Student: The target is a PIN domain-containing protein from Hyphomicrobiales, with this sequence: MRLLLDTHVAIWTLTAPSRVAPHVFESIGDADNTVLVSAVAVWEIAIKHRLGRPDGPPFSGNEAIGHFQTAGFSLLDVTAGHAAMVERLPPIHADPFDRLMLAQAIMENLQLVTYDRHLARYDVALLTWS

The starting nanobody, numbered sequentially along its chain, is: QVQLVESGGGLVQAGGSLRLSCAVSGRIFSRINMGWFRQAPGKEREFVATIRWGGSNTLYADSVKGRFTISRDTAKNMVFLQMNSLKIEDTALYYCAVGASFLIALLTEPEFYAYWGQGTQVTVSS

A model of the two together, with the target as the first chain:
Amino acid sequence: MRLLLDTHVAIWTLTAPSRVAPHVFESIGDADNTVLVSAVAVWEIAIKHRLGRPDGPPFSGNEAIGHFQTAGFSLLDVTAGHAAMVERLPPIHADPFDRLMLAQAIMENLQLVTYDRHLARYDVALLTWS
Amino acid sequence: QVQLVESGGGLVQAGGSLRLSCAVSGRIFSRINMGWFRQAPGKEREFVATIRWGGSNTLYADSVKGRFTISRDTAKNMVFLQMNSLKIEDTALYYCAVGASFLIALLTEPEFYAYWGQGTQVTVSS
């Protein structure tokens, strides 16, 4: 399978793995699966880390790149095509970062790994738990 | 479910060597780490070493670096700890464990391991 981790899942697999269901954690751990982290997620980490909130990521965007690569995850660039695809998504919610990752998952035929079941309203392959 | 059985412990003189084995029942995924911990009487469980199952990425406690070597055999589903130049302070119950984080820097902490063996006793005498 080709998995795209949303930002929360990408952070949780590193720092709070108890928040990830065992079967999802195992899928991410299986090298037969390609595991991708979007540049959008790295951007969100950089924003949140600079803000310095107690519940923010404990590493910078640059550190996150290194941690993801060491974990065996691949980074996914954002293209103009990905950005343009956002316009074709139904107007279900307003979060532009979520919508861009959804566009990437649809265009690249990726399974989006998320805790947010509301994303099931989009025509996207999901891996979620609950 | 994963079950772990350690073996190879025993009584050894200071300066001697032992090789610990950990037989794993169940699947270990390539991006997961396996680790060794130890616990002396009256002390907290202490990190010894960790290795990524699907690669060669390792981390050692400073107290064992250069003396101990962690390895694994994926075909036999086993993890090993080669202990050389043993010291009296290496006396402990040694545990094998399955990592539960993709961040190797956190794998020095026992709370980031999910499954634990029963342990094997290593006793170093003078």
């Amino acid at each position: 399978m080709r998995l795209l981790l949303d930002t929360h899942v990408a952070i949780w697999t590193l720092t709070a793995p108890s928040r990830v269901a065992p079967h999802v954690f195992e899928s991410i751990g299986d090298a037969d699966n390609t595991v991708l982290v979007s540049a959008v997620a790295v951007w969100e980490i950089a924003i949140k880390h600079r803000l310095g909130r107690p519940d923010g990521p404990p590493f910078s965007g640059n550190e996150a790149i290194g941690h993801f690569q060491t974990a065996g995850f691949s980074l996914l660039d954002v293209t103009a095509g990905h950005a343009a695809m956002v316009e074709r998504l139904p107007p279900i919610h307003a979060d532009p970062f979520d919508r861009l990752m959804l566009a990437q998952a649809i265009m690249e035929n990726l399974q989006l790994v998320t805790y947010d079941r509301h994303l099931a309203r989009y025509d996207v392959a999901l891996l979620t738990w609950s | 479910q994963v079950q772990l059985v350690e073996s190879g412990g025993g009584l050894v003189q200071a300066g001697g060597s032992l090789r610990l084995s950990c037989a794993v029942s169940g699947r270990i995924f390539s991006r997961i780490n396996m680790g060794w911990f130890r616990q002396a009487p009256g002390k907290e469980r202490e990190f010894v070493a960790t290795i990524r199952w699907g690669g060669s990425n390792t981390l050692y406690a400073d107290s064992v670096k250069g003396r101990f070597t962690i390895s694994r055999d994926t075909a036999k589903n086993m993890v090993f700890l080669q202990m050389n130049s043993l010291k009296i302070e290496d006396t402990a119950l040694y545990y094998c464990a399955v990592g539960a984080s993709f961040l190797i820097a956190l794998l020095t902490e026992p709370e980031f391991y999910a499954y634990w063996g029963q342990g094997t006793q290593v006793t170093v005498s003078s």

Tutor: Nothing here is measured; all structures and effects on binding are a model's predictions.

Student: What happens with R31→I in the binder's CDR1?

Tutor: It is predicted to destabilize the complex severely. The arginine hydrogen-bonds to the backbone of target I28, D30, N33 and G72, and rests against G29, V35 and F73. With isoleucine, the model cannot place the binder reliably. A short hydrocarbon side chain has neither arginine's reach nor its hydrogen-bond donors, which probably explains the loss.

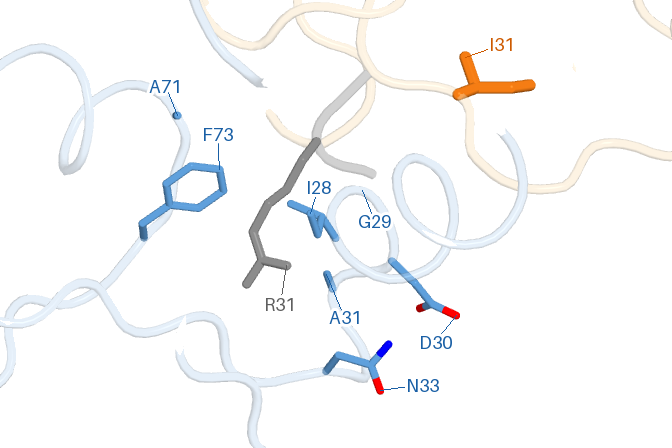
R31→I laid onto the earlier pose near target I28, D30 and N33, with the old side chain gray, the new one orange and target residues blue. These views use one predicted model apiece and draw its polar contacts as dashes; a bond that most other predictions lack is treated as absent in the text.

Student: And S101→T, in CDR3?

Tutor: The modelled interaction gets stronger, and this design becomes the incumbent. Serine hydrogen-bonds to the backbone of target L14; threonine keeps that bond and also reaches the backbone of T13. Its extra methyl group may help orient the hydroxyl toward this helix.

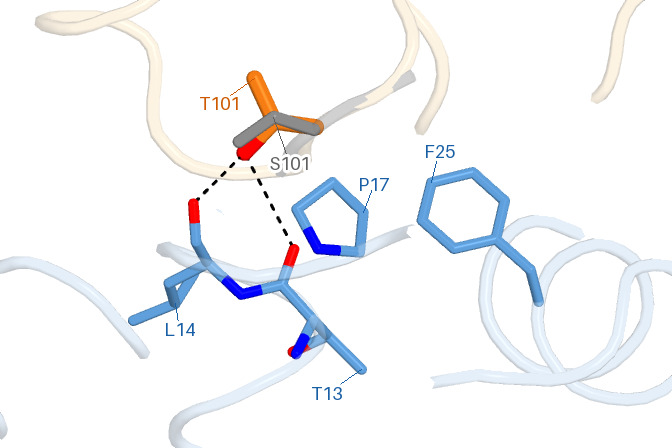
S101→T beside target T13, L14, P17 and F25.

Student: What does I32→M + N33→W + F102→Y do on top of that?

Tutor: It is predicted to strengthen binding, so all three replacements carry forward. In CDR1, M32 touches target F25 as isoleucine did, and W33, like the asparagine, makes no lasting contact. In CDR3, Y102 keeps phenylalanine's seat among target T13, F25, I28, G29 and F73 and its backbone bond to T13, while adding hydrogen bonds to the backbone of F25 and G29. Binder T101 loses its bond to T13. The new hydroxyl is a plausible source of the gain, but this step does not isolate it.

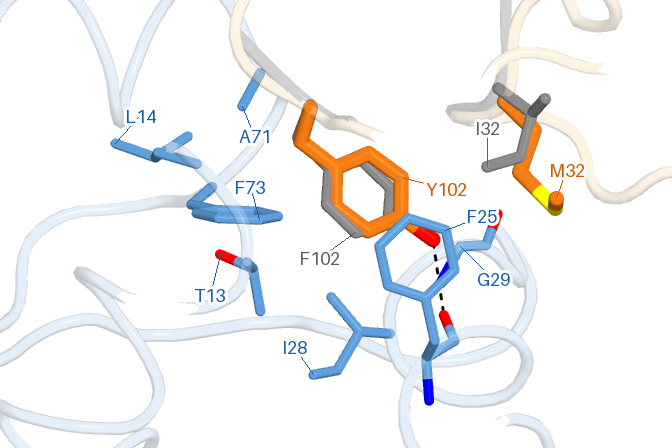
F102→Y and I32→M with target T13, F25, I28, G29 and F73.

Student: How about A100→R + T101→S + F112→Q, all in CDR3?

Tutor: That is a large predicted loss, and no dependable bound structure emerges. In the incumbent, A100 only grazes target P17 and F25, T101 bonds to L14, and F112 lies against P17. Glutamine gives up an aromatic face well suited to proline, and serine undoes an earlier gain, but their shares cannot be separated from the arginine's.

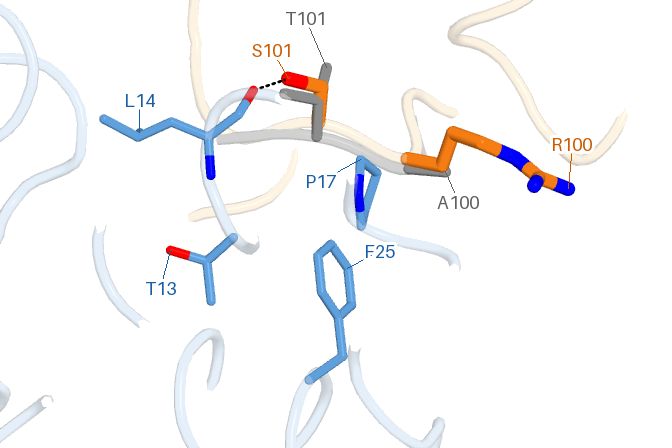
T101→S and A100→R near target L14, P17 and F25.

Student: What about R27→T + S30→E + R31→K in CDR1?

Tutor: This variant is predicted to bind far worse, with its position on the target uncertain. Threonine cannot reproduce R27's salt bridge to target D30. Glutamate brings negative charge near that same aspartate, where S30 bonded backbone to backbone with G29. Lysine keeps R31's charge but lacks its broad, flat array of donors. Any of these could contribute.

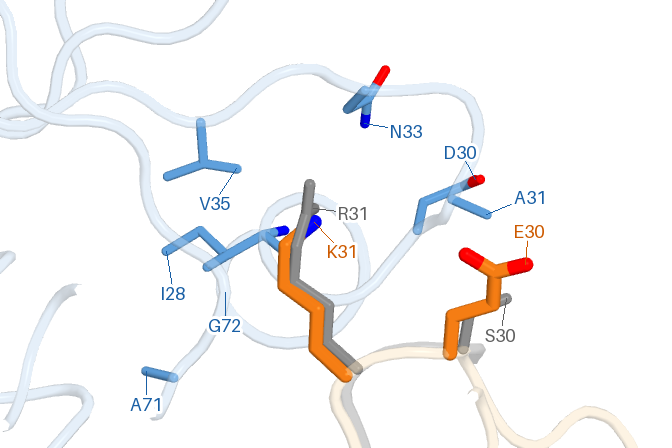
R31→K and S30→E near target I28, D30, A31 and N33.

Student: And F29→N + S30→Y + Y102→W?

Tutor: The modelled interaction gets much weaker. Binder F29 covered target E26, G29 and D30; asparagine instead touches F25 and G29 and bonds to the F25 backbone. Y30 keeps serine's backbone bond. W102 stays in the hydrophobic site, but swaps its backbone partner from T13 to L14 and loses tyrosine's bonds to F25 and G29. Binder R27 loses its salt bridge, and R31 its bonds to G29 and D30. New contacts elsewhere, including R31 with target A71, apparently do not compensate.

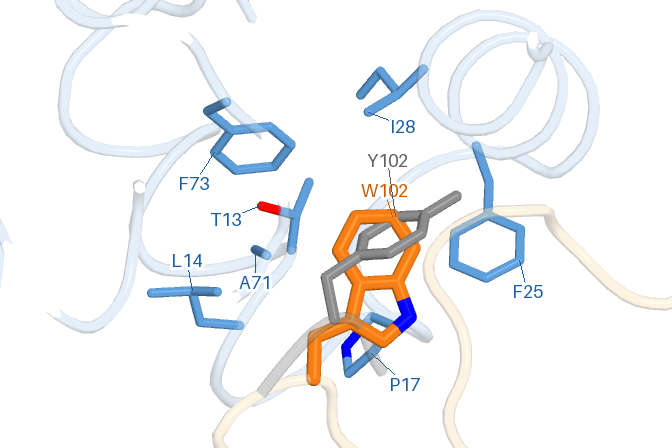
Y102→W among target T13, L14, F25, I28 and F73.

Student: How does R27→K + F29→L + L103→Y fare?

Tutor: It is predicted to weaken binding. K27 keeps the salt bridge, and L29 keeps phenylalanine's partners. In CDR3, L103 touched target L14 and H67, and tyrosine extends to T15 and F59 as well. However, binder M32 leaves F25, Y102 loses its backbone bond to T13, and R52 in CDR2 touches A71 without bonding to it any longer. The larger ring may nudge the binder out of position, though three things change at once.

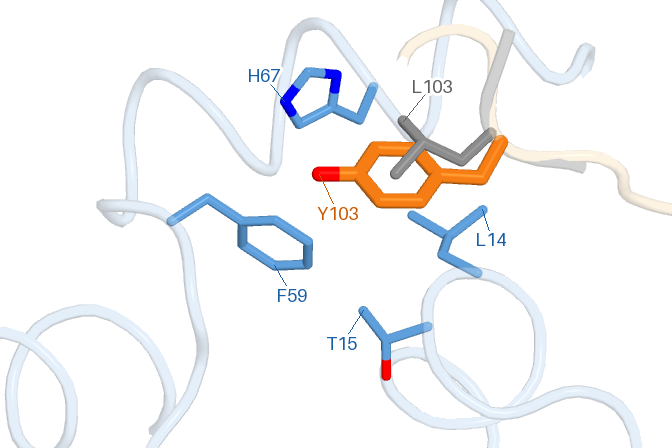
L103→Y beside target L14, T15, F59 and H67.

Student: What does F112→Y do by itself?

Tutor: Predicted binding is essentially unchanged, so the incumbent stays. Tyrosine lies against target P17 as phenylalanine does and adds a hydrogen bond to the T15 backbone. That bond may only repay the cost of taking the hydroxyl out of water.

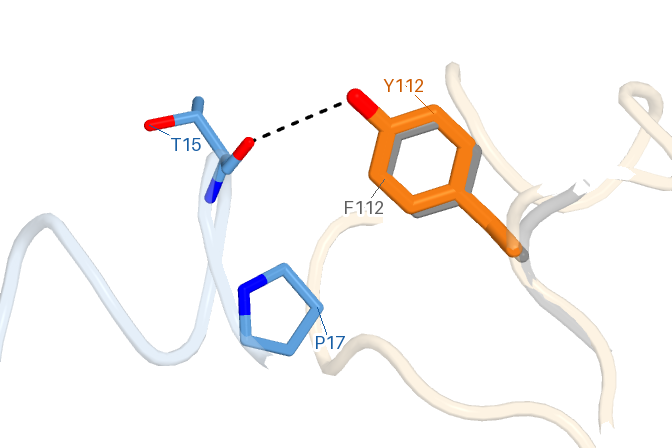
F112→Y next to target T15 and P17.

Student: And R31→F?

Tutor: It brings a large predicted loss. The ring finds nonpolar contacts with target T13, F25, I28, G29, A71 and F73, but arginine's hydrogen bonds vanish and the binder shifts. R27 switches its salt bridge from target D30 to E26, and M32 loses F25. Together with the isoleucine result, this suggests that hydrophobic contact cannot substitute for donors to the target backbone here.

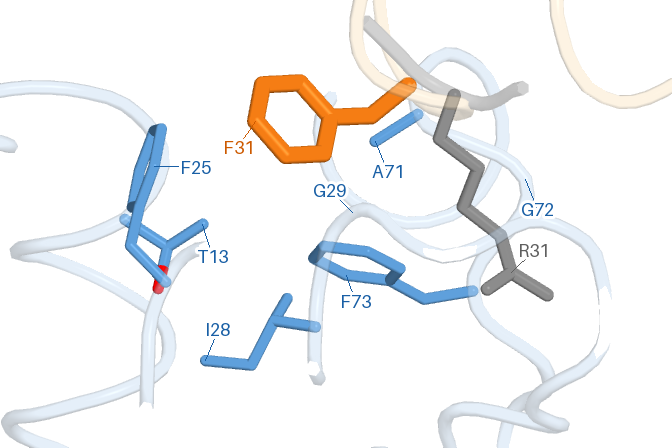
R31→F among target F25, I28, G29, A71 and F73.

Student: What comes of R27→Y + R31→Y + Y102→R?

Tutor: The combination is predicted to destabilize the complex greatly, and the model settles on no clear arrangement. It removes the charge that paired with target D30, replaces R31's guanidinium with a ring and a hydroxyl, and puts a charge where Y102 met F25, I28 and F73. Each looks unfavorable, but none is tested alone.

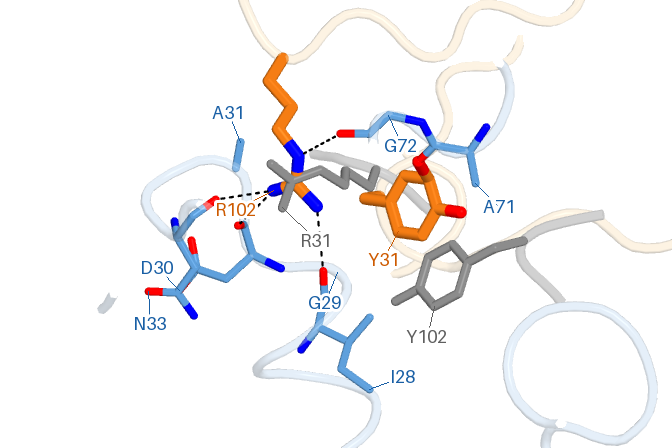
R31→Y and Y102→R with target I28, G29, D30 and N33.

Student: How about T101→S + Y102→F + L106→F in CDR3?

Tutor: This one is predicted to bind much worse. S101 still bonds to target L14, and F102 keeps the ring contacts but loses the hydrogen bonds to F25 and G29. L106 only brushed L14 and T15, whereas phenylalanine presses against T15. Binder I104 also loses contact with target T70. Reversing two earlier replacements may be costly, as may the added bulk at 106.

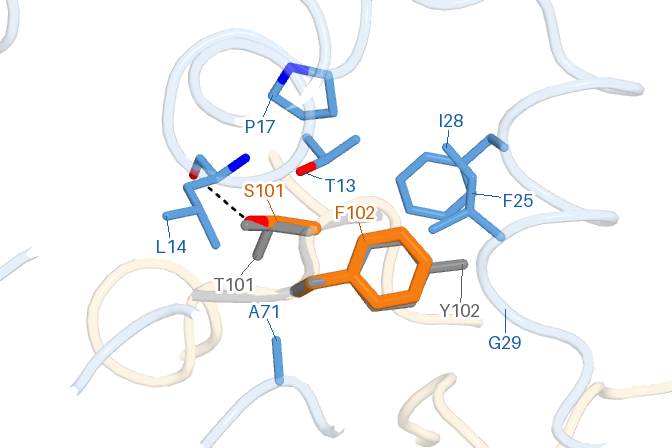
Y102→F and T101→S near target T13, L14, F25 and G29.

Student: And L103→F alone?

Tutor: The modelled interaction gets far weaker. Like tyrosine, phenylalanine adds target T15 and F59 to leucine's L14 and H67. Binder M32 also gains E26, and T101 regains its bond to T13, so the contacts do not explain the loss. Both rings tried here come with worse predictions, which suggests that leucine's size and shape fit better.

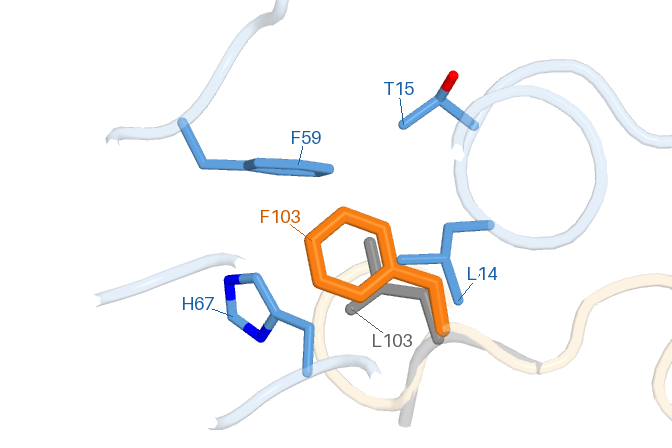
L103→F beside target L14, T15, F59 and H67.

Student: What about R27→K + R31→K + L103→S?

Tutor: That is another large predicted loss, without a trustworthy bound structure. Lysine at 27 has already proved able to keep the salt bridge in a model, so suspicion falls more on the others. K31 offers fewer donors to the target backbone, and small, polar S103 would poorly cover target L14 and H67.

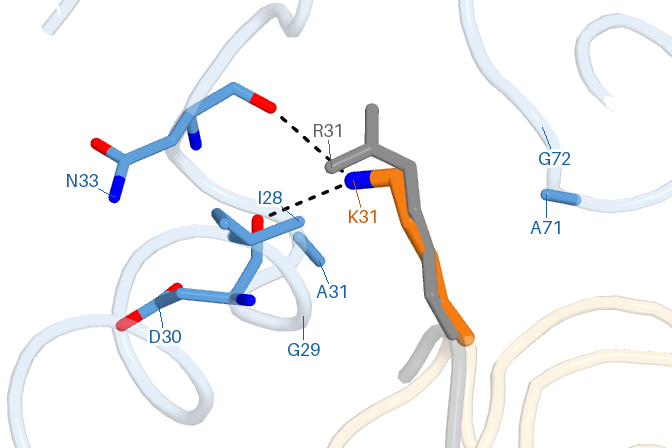
R31→K near target I28, D30, N33 and G72.

Student: And A100→G + Y102→F + L106→F?

Tutor: It is predicted to weaken binding sharply, and how the binder sits is left unresolved. Glycine removes alanine's slight contact with target P17 and F25 and may loosen CDR3. The other two replacements again remove the hydroxyl at 102 and add bulk near target T15. That pair now recurs in a loss even with T101 retained.

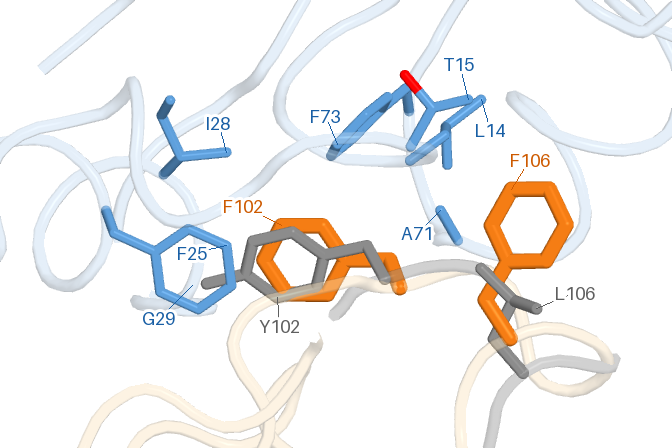
Y102→F and L106→F near target L14, T15, F25 and G29.

Student: What happens with G99→A + A100→R + F112→Y?

Tutor: Together they are predicted to stabilize the complex, giving a new incumbent. A99, like glycine, only skims target F25, though it may stiffen CDR3. R100 makes real contact with F25, which alanine hardly reached; arginine's long side chain can lie well against an aromatic ring. Y112 stays on P17. Since F112→Y alone was neutral, positions 99 and 100 are the likelier contributors. Arginine at 100 is thus acceptable in this setting, despite its part in an earlier loss.

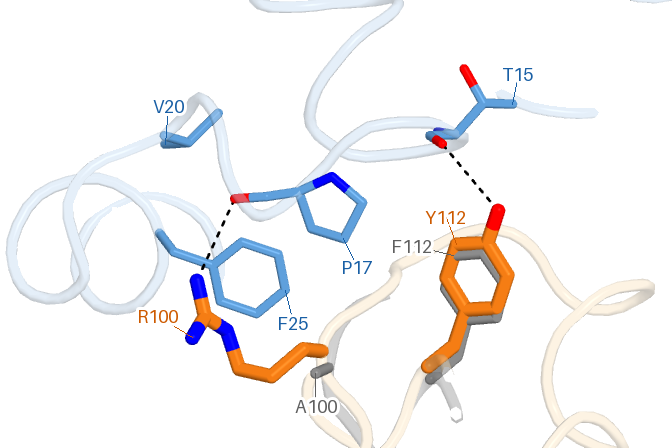
A100→R and F112→Y with target T15, P17, V20 and F25.

Student: From there, what does R100→G + Y102→F + L106→F do?

Tutor: The predicted loss is large. G100 has only marginal contact with target F25 and P17. F102 remains in its site and also touches A71, but loses the bonds to F25 and G29 and the backbone bond to T13. F106 again meets T15. Y102→F and L106→F always appear together, so neither can be blamed alone.

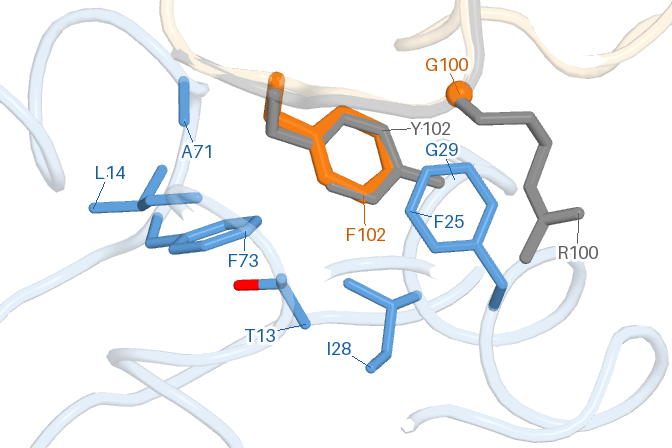
Y102→F and R100→G near target T13, F25, I28 and G29.

Student: And Y102→W + L106→V + Y112→S?

Tutor: The modelled interaction gets much weaker, with no convincing placement on the target. Tryptophan lacks the hydroxyl suited to the backbone of target F25 and G29, valine shortens a side chain that scarcely reached L14 and T15, and serine removes the ring from P17. The changes at 102 and 112 seem the likelier causes.

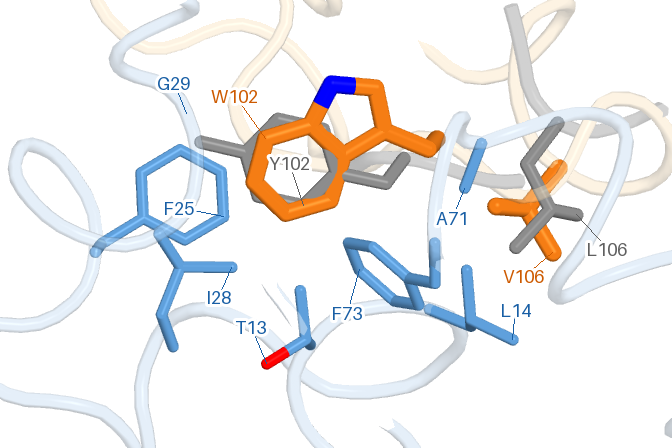
Y102→W and L106→V near target T13, L14, F25 and F73.

Student: Which design comes out best overall?

Tutor: The incumbent carrying I32→M + N33→W + G99→A + A100→R + S101→T + F102→Y + F112→Y. It is predicted to bind far better than the start, with a confidently modelled interface. Its sequence is: QVQLVESGGGLVQAGGSLRLSCAVSGRIFSRMWMGWFRQAPGKEREFVATIRWGGSNTLYADSVKGRFTISRDTAKNMVFLQMNSLKIEDTALYYCAVARTYLIALLTEPEYYAYWGQGTQVTVSS

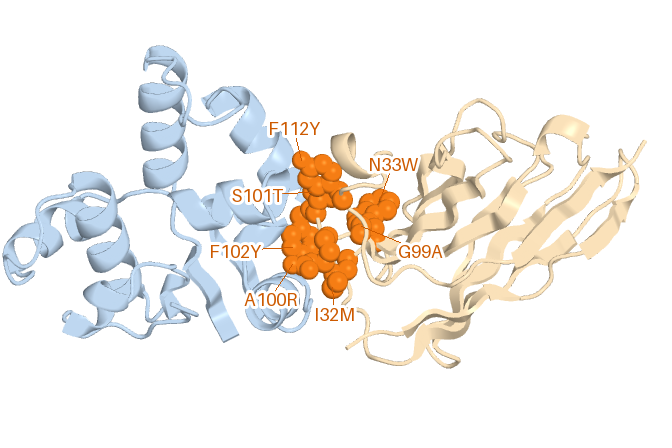
The whole final complex, with the target pale blue, the binder pale orange and side chains that differ from the start as orange spheres.

Student: So what does this target want from a binder?

Tutor: The predictions favor two anchors. One is arginine at binder position 31, bonding to the backbone of target I28, D30, N33 and G72. The other is tyrosine at 102, with its ring among target T13, F25, I28 and F73 and hydrogen bonds to the backbone of F25 and G29, although that preference rests on combined replacements.

Around them, the predictions favor threonine at 101 for the L14 backbone, leucine at 103 against L14 and H67, and an aromatic ring at 112 on P17. The best design also covers target F25 with M32 and R100, E26 through its F29, and T70 with I104, while S30 bonds to the G29 backbone. R27's salt bridge is absent from that model, so it appears dispensable.

Avoid replacing R31, putting a ring at 103, or pairing Y102→F with L106→F. On this surface the predictions favor well-fitted side chains that satisfy the target's backbone, and extra contact alone does not promise a gain.